# MEDS domain-containing protein: minibinder variants

Target, MEDS domain-containing protein from an unclassified *Bacillus* (possibly one domain of it): MEKKVIKEIGNLAKGHLFYNTYNADQYINNLISFIEGGLRQEHFCLIIENDRLWLKIKKRLTELFSAKQLERVIHMNNFDFYFSTGEFHVEAIVNYFSKTLSPFLSNNLGIRTWAHVEWGNGMDMTGKIKEFEQKAEEAVTSMNILAVCAYDEVRLNETMRKALLQTHTFYLSDKHD

Starting minibinder, 79 residues and the first reference: MSNIEKFFKLASEIARSSGKVDEEVLKKAFIRLIRIYKRIKKNGEADEENLKQQLRFLLVGVFEDEEDESYKELYKLIE

The predicted pose of the binder on its target:
């Protein structure tokens, strides 16, 4: 798979994007750009994010977009999403992702997804993340959508980083100051 | 309701309450969740590692970073 490094997300229409983030302000700005681009392309935007950060983002969105526009922005809590079956189970998560998107796809409605993938310190998630993203790539390609997988840089080891680069067509990283 | 069902219900409530209630209320709820986890562990009711993964995931999502005093205290209690 050929990887494409991008500098901004707003005009991207489809693909599987690995976003390596370490700057909170840039994260929020990139998510807003993702939403703006989705609204302009008449896509629904599914945002899988923790509620603490989502409250900050939603406040910014209400300053930038109308209530009518924001009807196309859907939030799901990322704990609920990844543990919907009571454990981190790769096949179940990918199936739940596909089931969640199915109503949009079957009705020819554009949809794009942004998922903030988190885990606790001291957990070795290398194998699970590699397996998850390999299966997610298959699903994203089949559905022909834009799917952003955002990872906090501090939790990635070199093996994980390589696996993520191999399973995503697009790569985005925060800019150093 | 089973201990496992109580765990998942409370975990989801904590996840959805982040940013909406005082951190002290949230910390107390998390301590209740850890108590349920320890009961499940003692009784052999579920895979300990799966529940520990959920607790650690939840802790990161609920508290901003590992330098937070509530984060540190709760992390120790999980161990």
């Amino acid at each position: 798979m050929e990887k494409k490094v991008i500098k901004e997300i707003g005009n991207l229409a489809k693909g599987h994007l690995f976003y390596n983030t370490y700057n909170a302000d840039q994260y929020i700005n990139n998510l807003i750009s993702f939403i703006e681009g989705g609204l302009r392309q008449e896509h629904f935007c599914l945002i899988i994010e923790n509620d603490r950060l989502w409250l900050k983002i939603k406040k910014r969105l209400t300053e930038l977009f109308s209530a009518k526009q924001l009807e196309r922005v859907i939030h799901m809590n990322n704990f609920d999403f990844y543990f919907s079956t009571g454990e981190f189970h790769v096949e179940a998560i990918v199936n739940y992702f596909s089931k969640t998107l199915s109503p949009f796809l079957s009705n020819n409605l554009g949809i794009r997804t942004w998922a903030h993938v988190e885990w606790g310190n001291g957990m070795d998630m290398t194998g699970k993340i590699k397996e998850f993203e390999q299966k997610a790539e298959e699903a994203v390609t089949s559905m022909n959508i834009l799917a952003v997988c955002a990872y906090d840089e501090v939790r990635l080891n070199e093996t994980m980083r390589k696996a993520l680069l191999q399973t995503h067509t697009f790569y985005l990283s925060d800019k150093h100051d | 309701m089973s201990n496992i069902e109580k765990f998942f219900k409370l975990a989801s409530e904590i996840a959805r309450s982040s940013g909406k209630v005082d951190e002290e209320v949230l910390k107390k709820a998390f301590i209740r969740l850890i108590r349920i986890y320890k009961r499940i562990k003692k009784n052999g009711e579920a895979d300990e590692e799966n529940l520990k993964q959920q607790l650690r995931f939840l802790l990161v999502g609920v508290f901003e970073d590992e330098e937070d005093e509530s984060y540190k205290e709760l992390y120790k209690l999980i161990e």

Structures and binding outcomes on this page are all computed; nothing here was measured in a laboratory.

## G61S

The edit sat on the binder's helix 3, where Gly61 came only marginally close to the target's Asn50, Arg52 and Glu118. The variant strongly outperformed the reference in silico and became the new reference. Ser61 was modelled with a backbone hydrogen bond to the target's Arg52 and a hydrogen bond to its Glu118. Nearby, the binder's Gln53 now packed on Phe83 and Met125, and Arg56 hydrogen-bonded to the backbone of Gly122. A likely reason is that serine adds a small polar group, which glycine lacks, beside a polar patch of the target.

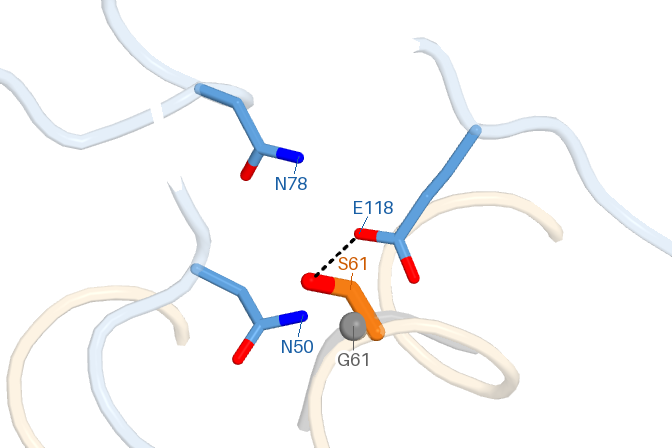
G61S near the target's Asn50, Asn78 and Glu118, with the old side chain in gray, the new one in orange and target residues in blue. The close-ups each come from a single predicted structure, whose polar contacts are dashed; the text goes by what most predictions agree on, which may be fewer bonds.

## S18H

Ser18 lies in a loop of the binder and made only slight contact with the target's Asp51, Arg52 and Leu55. With histidine there, predicted binding was much weaker, so the reference stayed as it was. The model did not place the variant reliably, so no contacts can be read for His18. Histidine's much larger side chain may have been hard to accommodate at this spot, though the contacts cannot confirm it.

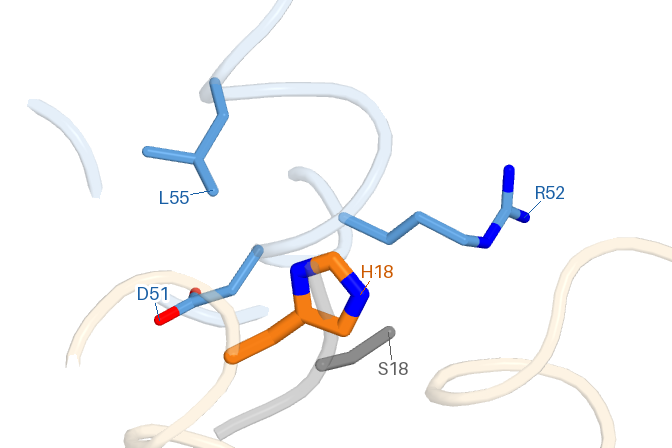
S18H near the target's Asp51, Arg52 and Leu55.

## A11I, F57I, E66D

Three edits came together. On helix 1, Ala11 packed on the target's Phe79. On helix 3, Phe57 packed on Asn78, Phe79, Phe83 and Glu118. In a loop, Glu66 hydrogen-bonded to Asn121 and formed a salt bridge with Arg155.

Predicted binding was essentially unchanged, and the edits were not carried forward. The binder shifted on the target. Ile11 had no lasting contact, Ile57 packed on Phe79, Phe83 and Met123, and Asp66 kept both of Glu66's interactions. The binder's Ser12, Ala15 and Arg16 lost contacts with the target's Asp80 and Phe79, while Val25 and Arg32 gained new ones at Asp51 and Arg52. These gains may have offset the losses, but the edits cannot be judged separately.

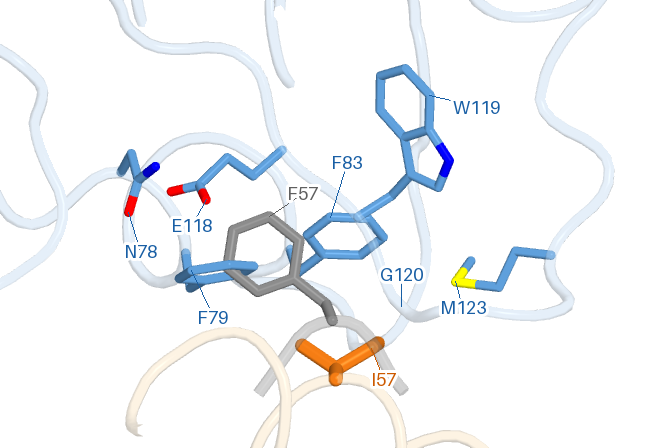
F57I near the target's Asn78, Phe79, Phe83, Glu118, Trp119, Gly120 and Met123.

## S61Q

This edit returned to position 61, where the reference's Ser61 made a backbone hydrogen bond to the target's Arg52 and another hydrogen bond to Glu118. Computed binding went down sharply, and serine was retained. Gln61 kept the backbone bond, packed on Asn50 and hydrogen-bonded to Asn78 instead of Glu118. Around it, Gln53 lost its packing on Phe83 and Met125, and Arg56 its bond to Gly122. Glutamine is polar too, so its greater size is the likelier problem.

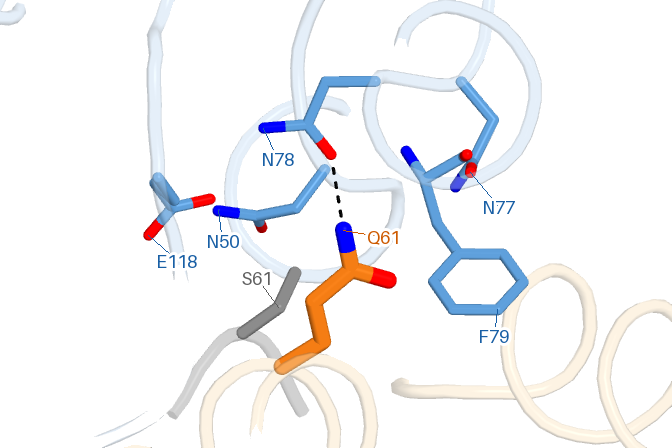
S61Q near the target's Asn50, Asn77, Asn78, Phe79 and Glu118.

## S12R, N50Y, F57Y

Three binder residues changed at once. Ser12 had hydrogen-bonded to the target's Asp80, Asn50 had packed on and hydrogen-bonded to Glu87, and Phe57 had packed on Asn78, Phe79, Phe83 and Glu118. The variant was predicted to destabilize the complex severely, and the reference did not change. No dependable placement was obtained, so there are no new contacts to compare. All three new side chains are larger than the ones they replaced, which may have contributed, but nothing here shows which edit mattered most.

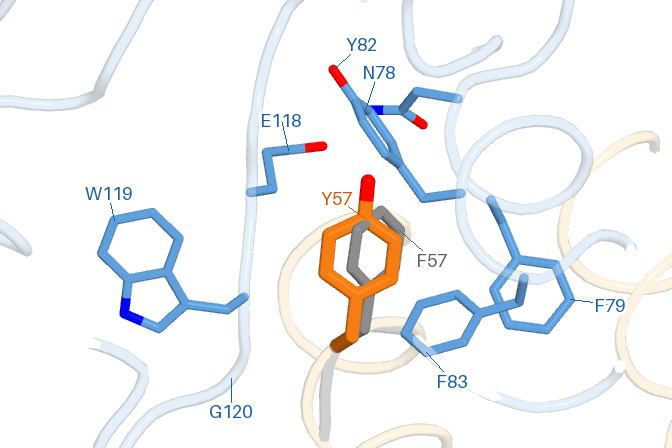
F57Y, laid onto the earlier design's pose, near the target's Asn78, Phe79, Tyr82, Phe83, Glu118, Trp119 and Gly120.

## R16K

On helix 1, the binder's Arg16 formed a salt bridge with the target's Asp80. The lysine variant underperformed the reference in silico by a wide margin, so arginine stayed. Lys16 nevertheless kept the salt bridge and also packed on Asn77. The losses lay elsewhere: Gln53 no longer packed on Phe83 or Met125, nor Gln54 on Phe79. Since the positive charge was preserved, charge alone does not explain the result, and the local contacts leave it open.

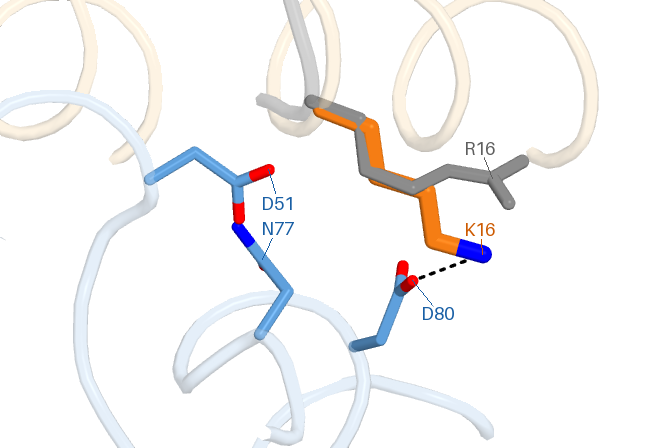
R16K near the target's Asp51, Asn77 and Asp80.

## S61A

Here the reference's Ser61, with its hydrogen bonds to the target's Arg52 and Glu118, became alanine. Predicted binding was much weaker, and serine remained in the reference. Ala61 came only slightly within reach of Asn50, Arg52 and Glu118, and both hydrogen bonds disappeared. Gln53 also lost its packing on Met125, and Arg56 its bond to Gly122. Alanine is small but has no polar side-chain group, which probably counts against it here.

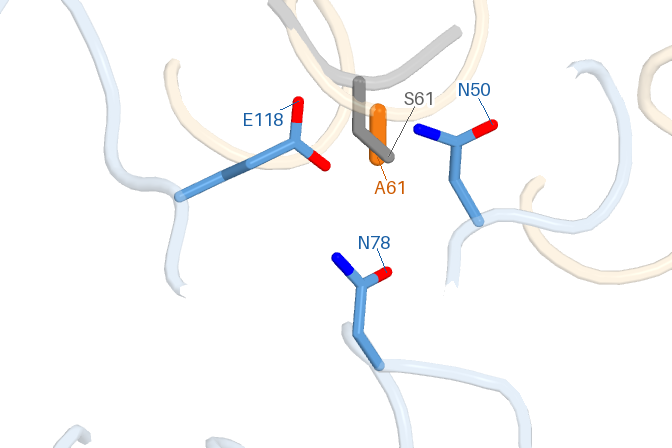
S61A near the target's Asn50, Asn78 and Glu118.

## S18A

The loop residue Ser18 still had only faint contact with the target's Asp51, Arg52 and Leu55 when it was replaced by alanine. Predicted binding improved, and S18A joined G61S in the reference. Ala18 packed on the target's Arg52. A small, nonpolar side chain may sit more comfortably against the carbon-rich part of that arginine than serine does.

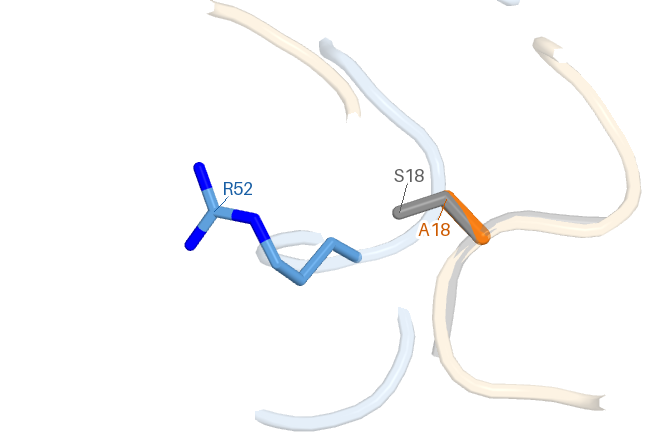
S18A near the target's Arg52.

## R56Y

The binder's Arg56, on helix 3, packed on the target's Gly120 and Met123. Changing it to tyrosine left predicted binding about the same, and the edit was not adopted at this point. Tyr56 packed on Gly120, Gly122 and Met123, while Glu64 gained a salt bridge with Arg52. In exchange, Val60 lost its packing on Gly120, and Tyr71 and Tyr75 lost contacts with Asn121. These changes plausibly balanced out.

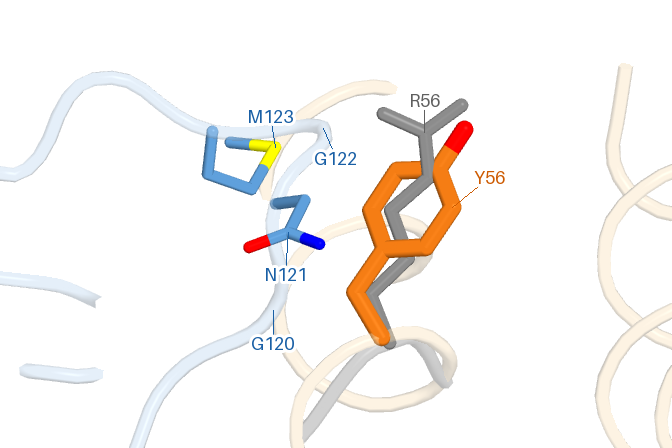
R56Y near the target's Gly120, Asn121, Gly122 and Met123.

## F8V, A15F, Q53I

This variant combined two edits on helix 1 with one on helix 3. Phe8 had packed on the target's Phe83 and Gly86. Ala15 had made a backbone hydrogen bond to Asn77 and packed on Phe79. Gln53 had packed on Phe83, Met123 and Met125. Computed binding dropped steeply, and none of the edits was kept. The modelled placement was too uncertain to yield new contacts. Phenylalanine is far bulkier than alanine, so crowding at position 15 is possible, but the three effects cannot be separated.

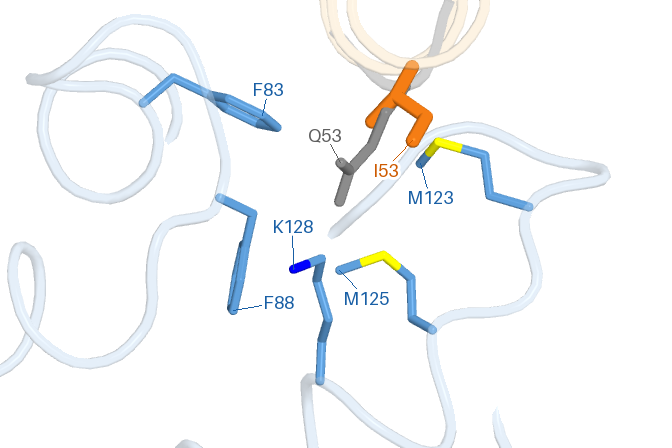
Q53I near the target's Phe83, Phe88, Met123, Met125 and Lys128.

## F8Q, Q53M, R56Y

Phe8, Gln53 and Arg56 made the same contacts as before: Phe8 with the target's Phe83 and Gly86, Gln53 with Phe83, Met123 and Met125, and Arg56 with Gly120 and Met123. The combination was predicted to stabilize the complex further, and all three edits entered the reference. Gln8 retained only light contact with Thr85 and Gly86. Met53 packed on Phe83, Phe88, Met123, Met125 and Lys128, and Tyr56 on Gly120, Gly122 and Met123. Because R56Y alone had changed little, the gain probably depended on F8Q, Q53M or the combination. Methionine's nonpolar side chain suits this largely greasy pocket.

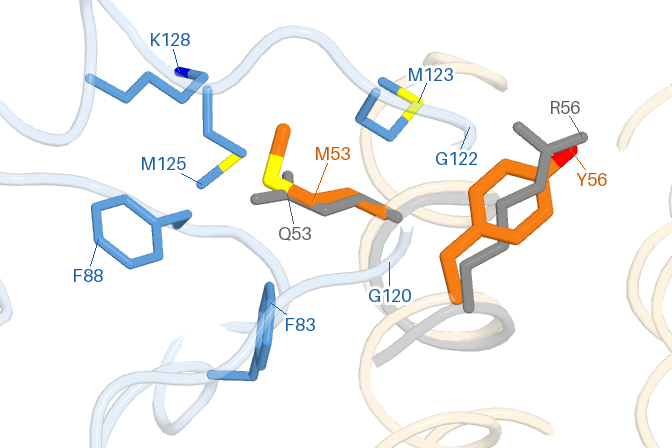
Q53M and R56Y near the target's Phe83, Phe88, Gly120, Gly122, Met123, Met125 and Lys128.

## M53G

This edit removed the side chain of Met53, which packed on the target's Phe83, Phe88, Met123, Met125 and Lys128. The variant underperformed in silico, and methionine stayed. Gly53 was left with minor contact at Gly120 and Met123. The likely cause is the loss of nonpolar packing.

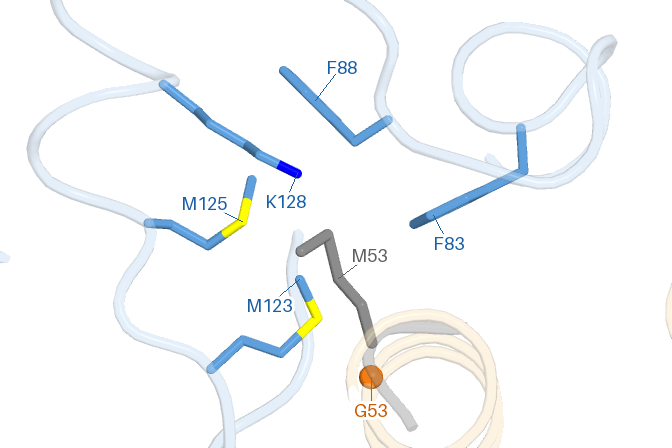
M53G near the target's Phe83, Phe88, Met123, Met125 and Lys128.

## A15Q, F57Y, E66N

Before these edits, Ala15 made a backbone hydrogen bond to the target's Asn77 and packed on Phe79. Phe57 packed on Asn78, Phe79, Tyr82, Phe83 and Glu118, and Glu66 hydrogen-bonded to Asn121 and paired with Arg155. Predicted binding was greatly reduced, leaving the reference unchanged.

Gln15 packed on Asn77 and Phe79 and hydrogen-bonded to Asn78. Tyr57 kept most of its packing and added hydrogen bonds to Asn78 and the backbone of Phe79. Asn66 had no stable contact. Asparagine is uncharged and cannot replace the salt bridge to Arg155, which may be part of the cost, but the share of each edit is unknown.

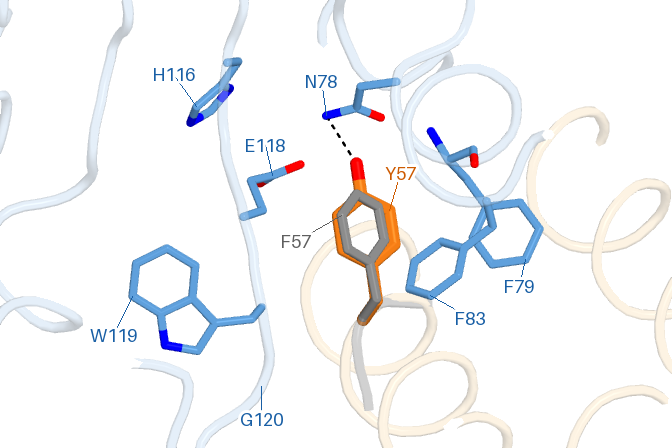
F57Y near the target's Asn78, Phe79, Phe83, His116, Glu118, Trp119 and Gly120.

## Q54F

On helix 3, the binder's Gln54 packed on the target's Phe79 and Phe83, and its side chain hydrogen-bonded to the backbone of Gly86. With phenylalanine, computed binding fell by a large margin, and glutamine was retained. Phe54 packed on Phe79, Phe83 and Gly86, but its side chain cannot form that hydrogen bond. Losing it is the most plausible explanation.

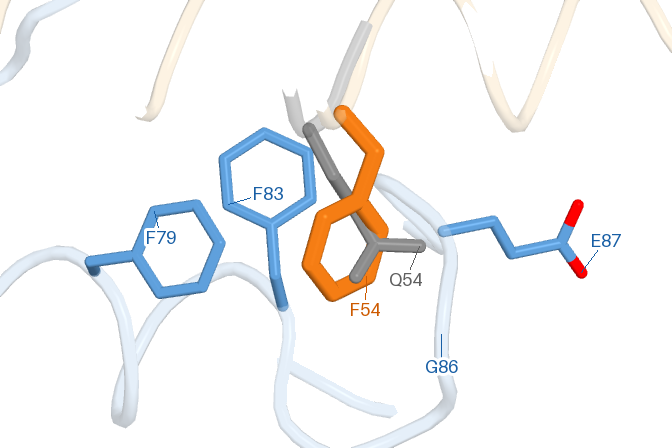
Q54F near the target's Phe79, Phe83, Gly86 and Glu87.

## Y56E

Tyr56 packed on the target's Gly120, Gly122 and Met123 before its replacement by glutamate. Predicted binding was virtually unchanged, so the reference kept tyrosine. Glu56 packed on Gly122 and Met123, and its side chain hydrogen-bonded to the backbone of Gly122. That new polar contact may have made up for the reduced packing.

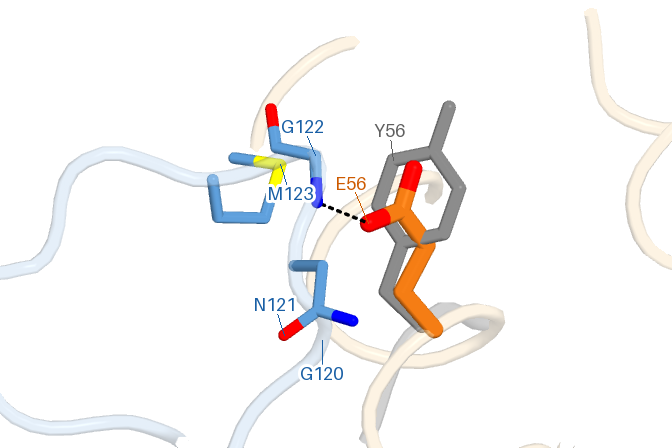
Y56E near the target's Gly120, Asn121, Gly122 and Met123.

## Final design

The best design overall was the last reference, carrying F8Q, S18A, Q53M, R56Y and G61S. Its predicted binding was far stronger than that of the starting minibinder.

Final sequence: MSNIEKFQKLASEIARSAGKVDEEVLKKAFIRLIRIYKRIKKNGEADEENLKMQLYFLLVSVFEDEEDESYKELYKLIE

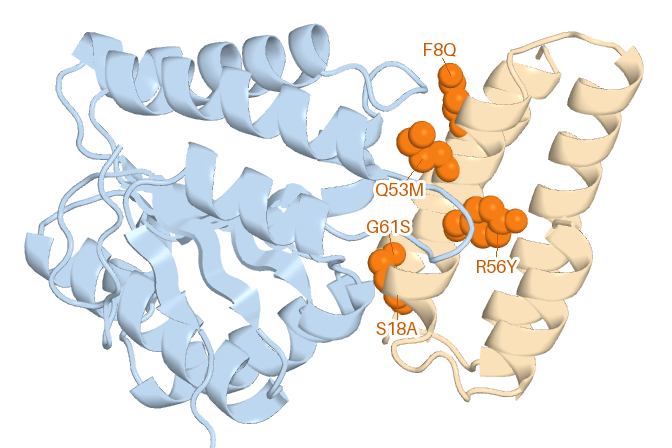
The whole final complex, with the target in pale blue, the binder in pale orange and the side chains that differ from the start as orange spheres.

## What this target wants from a binder

The predictions favor a helix 3 that mixes nonpolar packing with well-placed polar contacts. At position 53, methionine suits the target's Phe83, Phe88, Met123 and Met125, and glycine gives up that packing. Position 54 favors glutamine, which packs on Phe79 and Phe83 while bonding to the backbone of Gly86. Phe57 is central to the modelled interface, but its replacements were tested only alongside other edits: tyrosine appeared in two much weaker combinations, isoleucine in one that was unchanged.

Position 61 favors serine, small and polar, over glycine, alanine or glutamine. Its contacts vary, however: the final model keeps the backbone bond to Arg52 but not the bond to Glu118. Position 56 is tolerant, with arginine, tyrosine and glutamate predicted to perform alike.

On helix 1, arginine is preferred to lysine at position 16, facing Asp80, for reasons the contacts do not settle. Small residues at 11 and 15 fit against Phe79, though larger ones were never tested alone. In the loops, position 18 favors alanine and disfavors histidine, while an acidic residue at 66 can pair with Arg155. The main things to avoid are bulk at 18 and 61, and trading the polar contact at 54 for more greasy surface.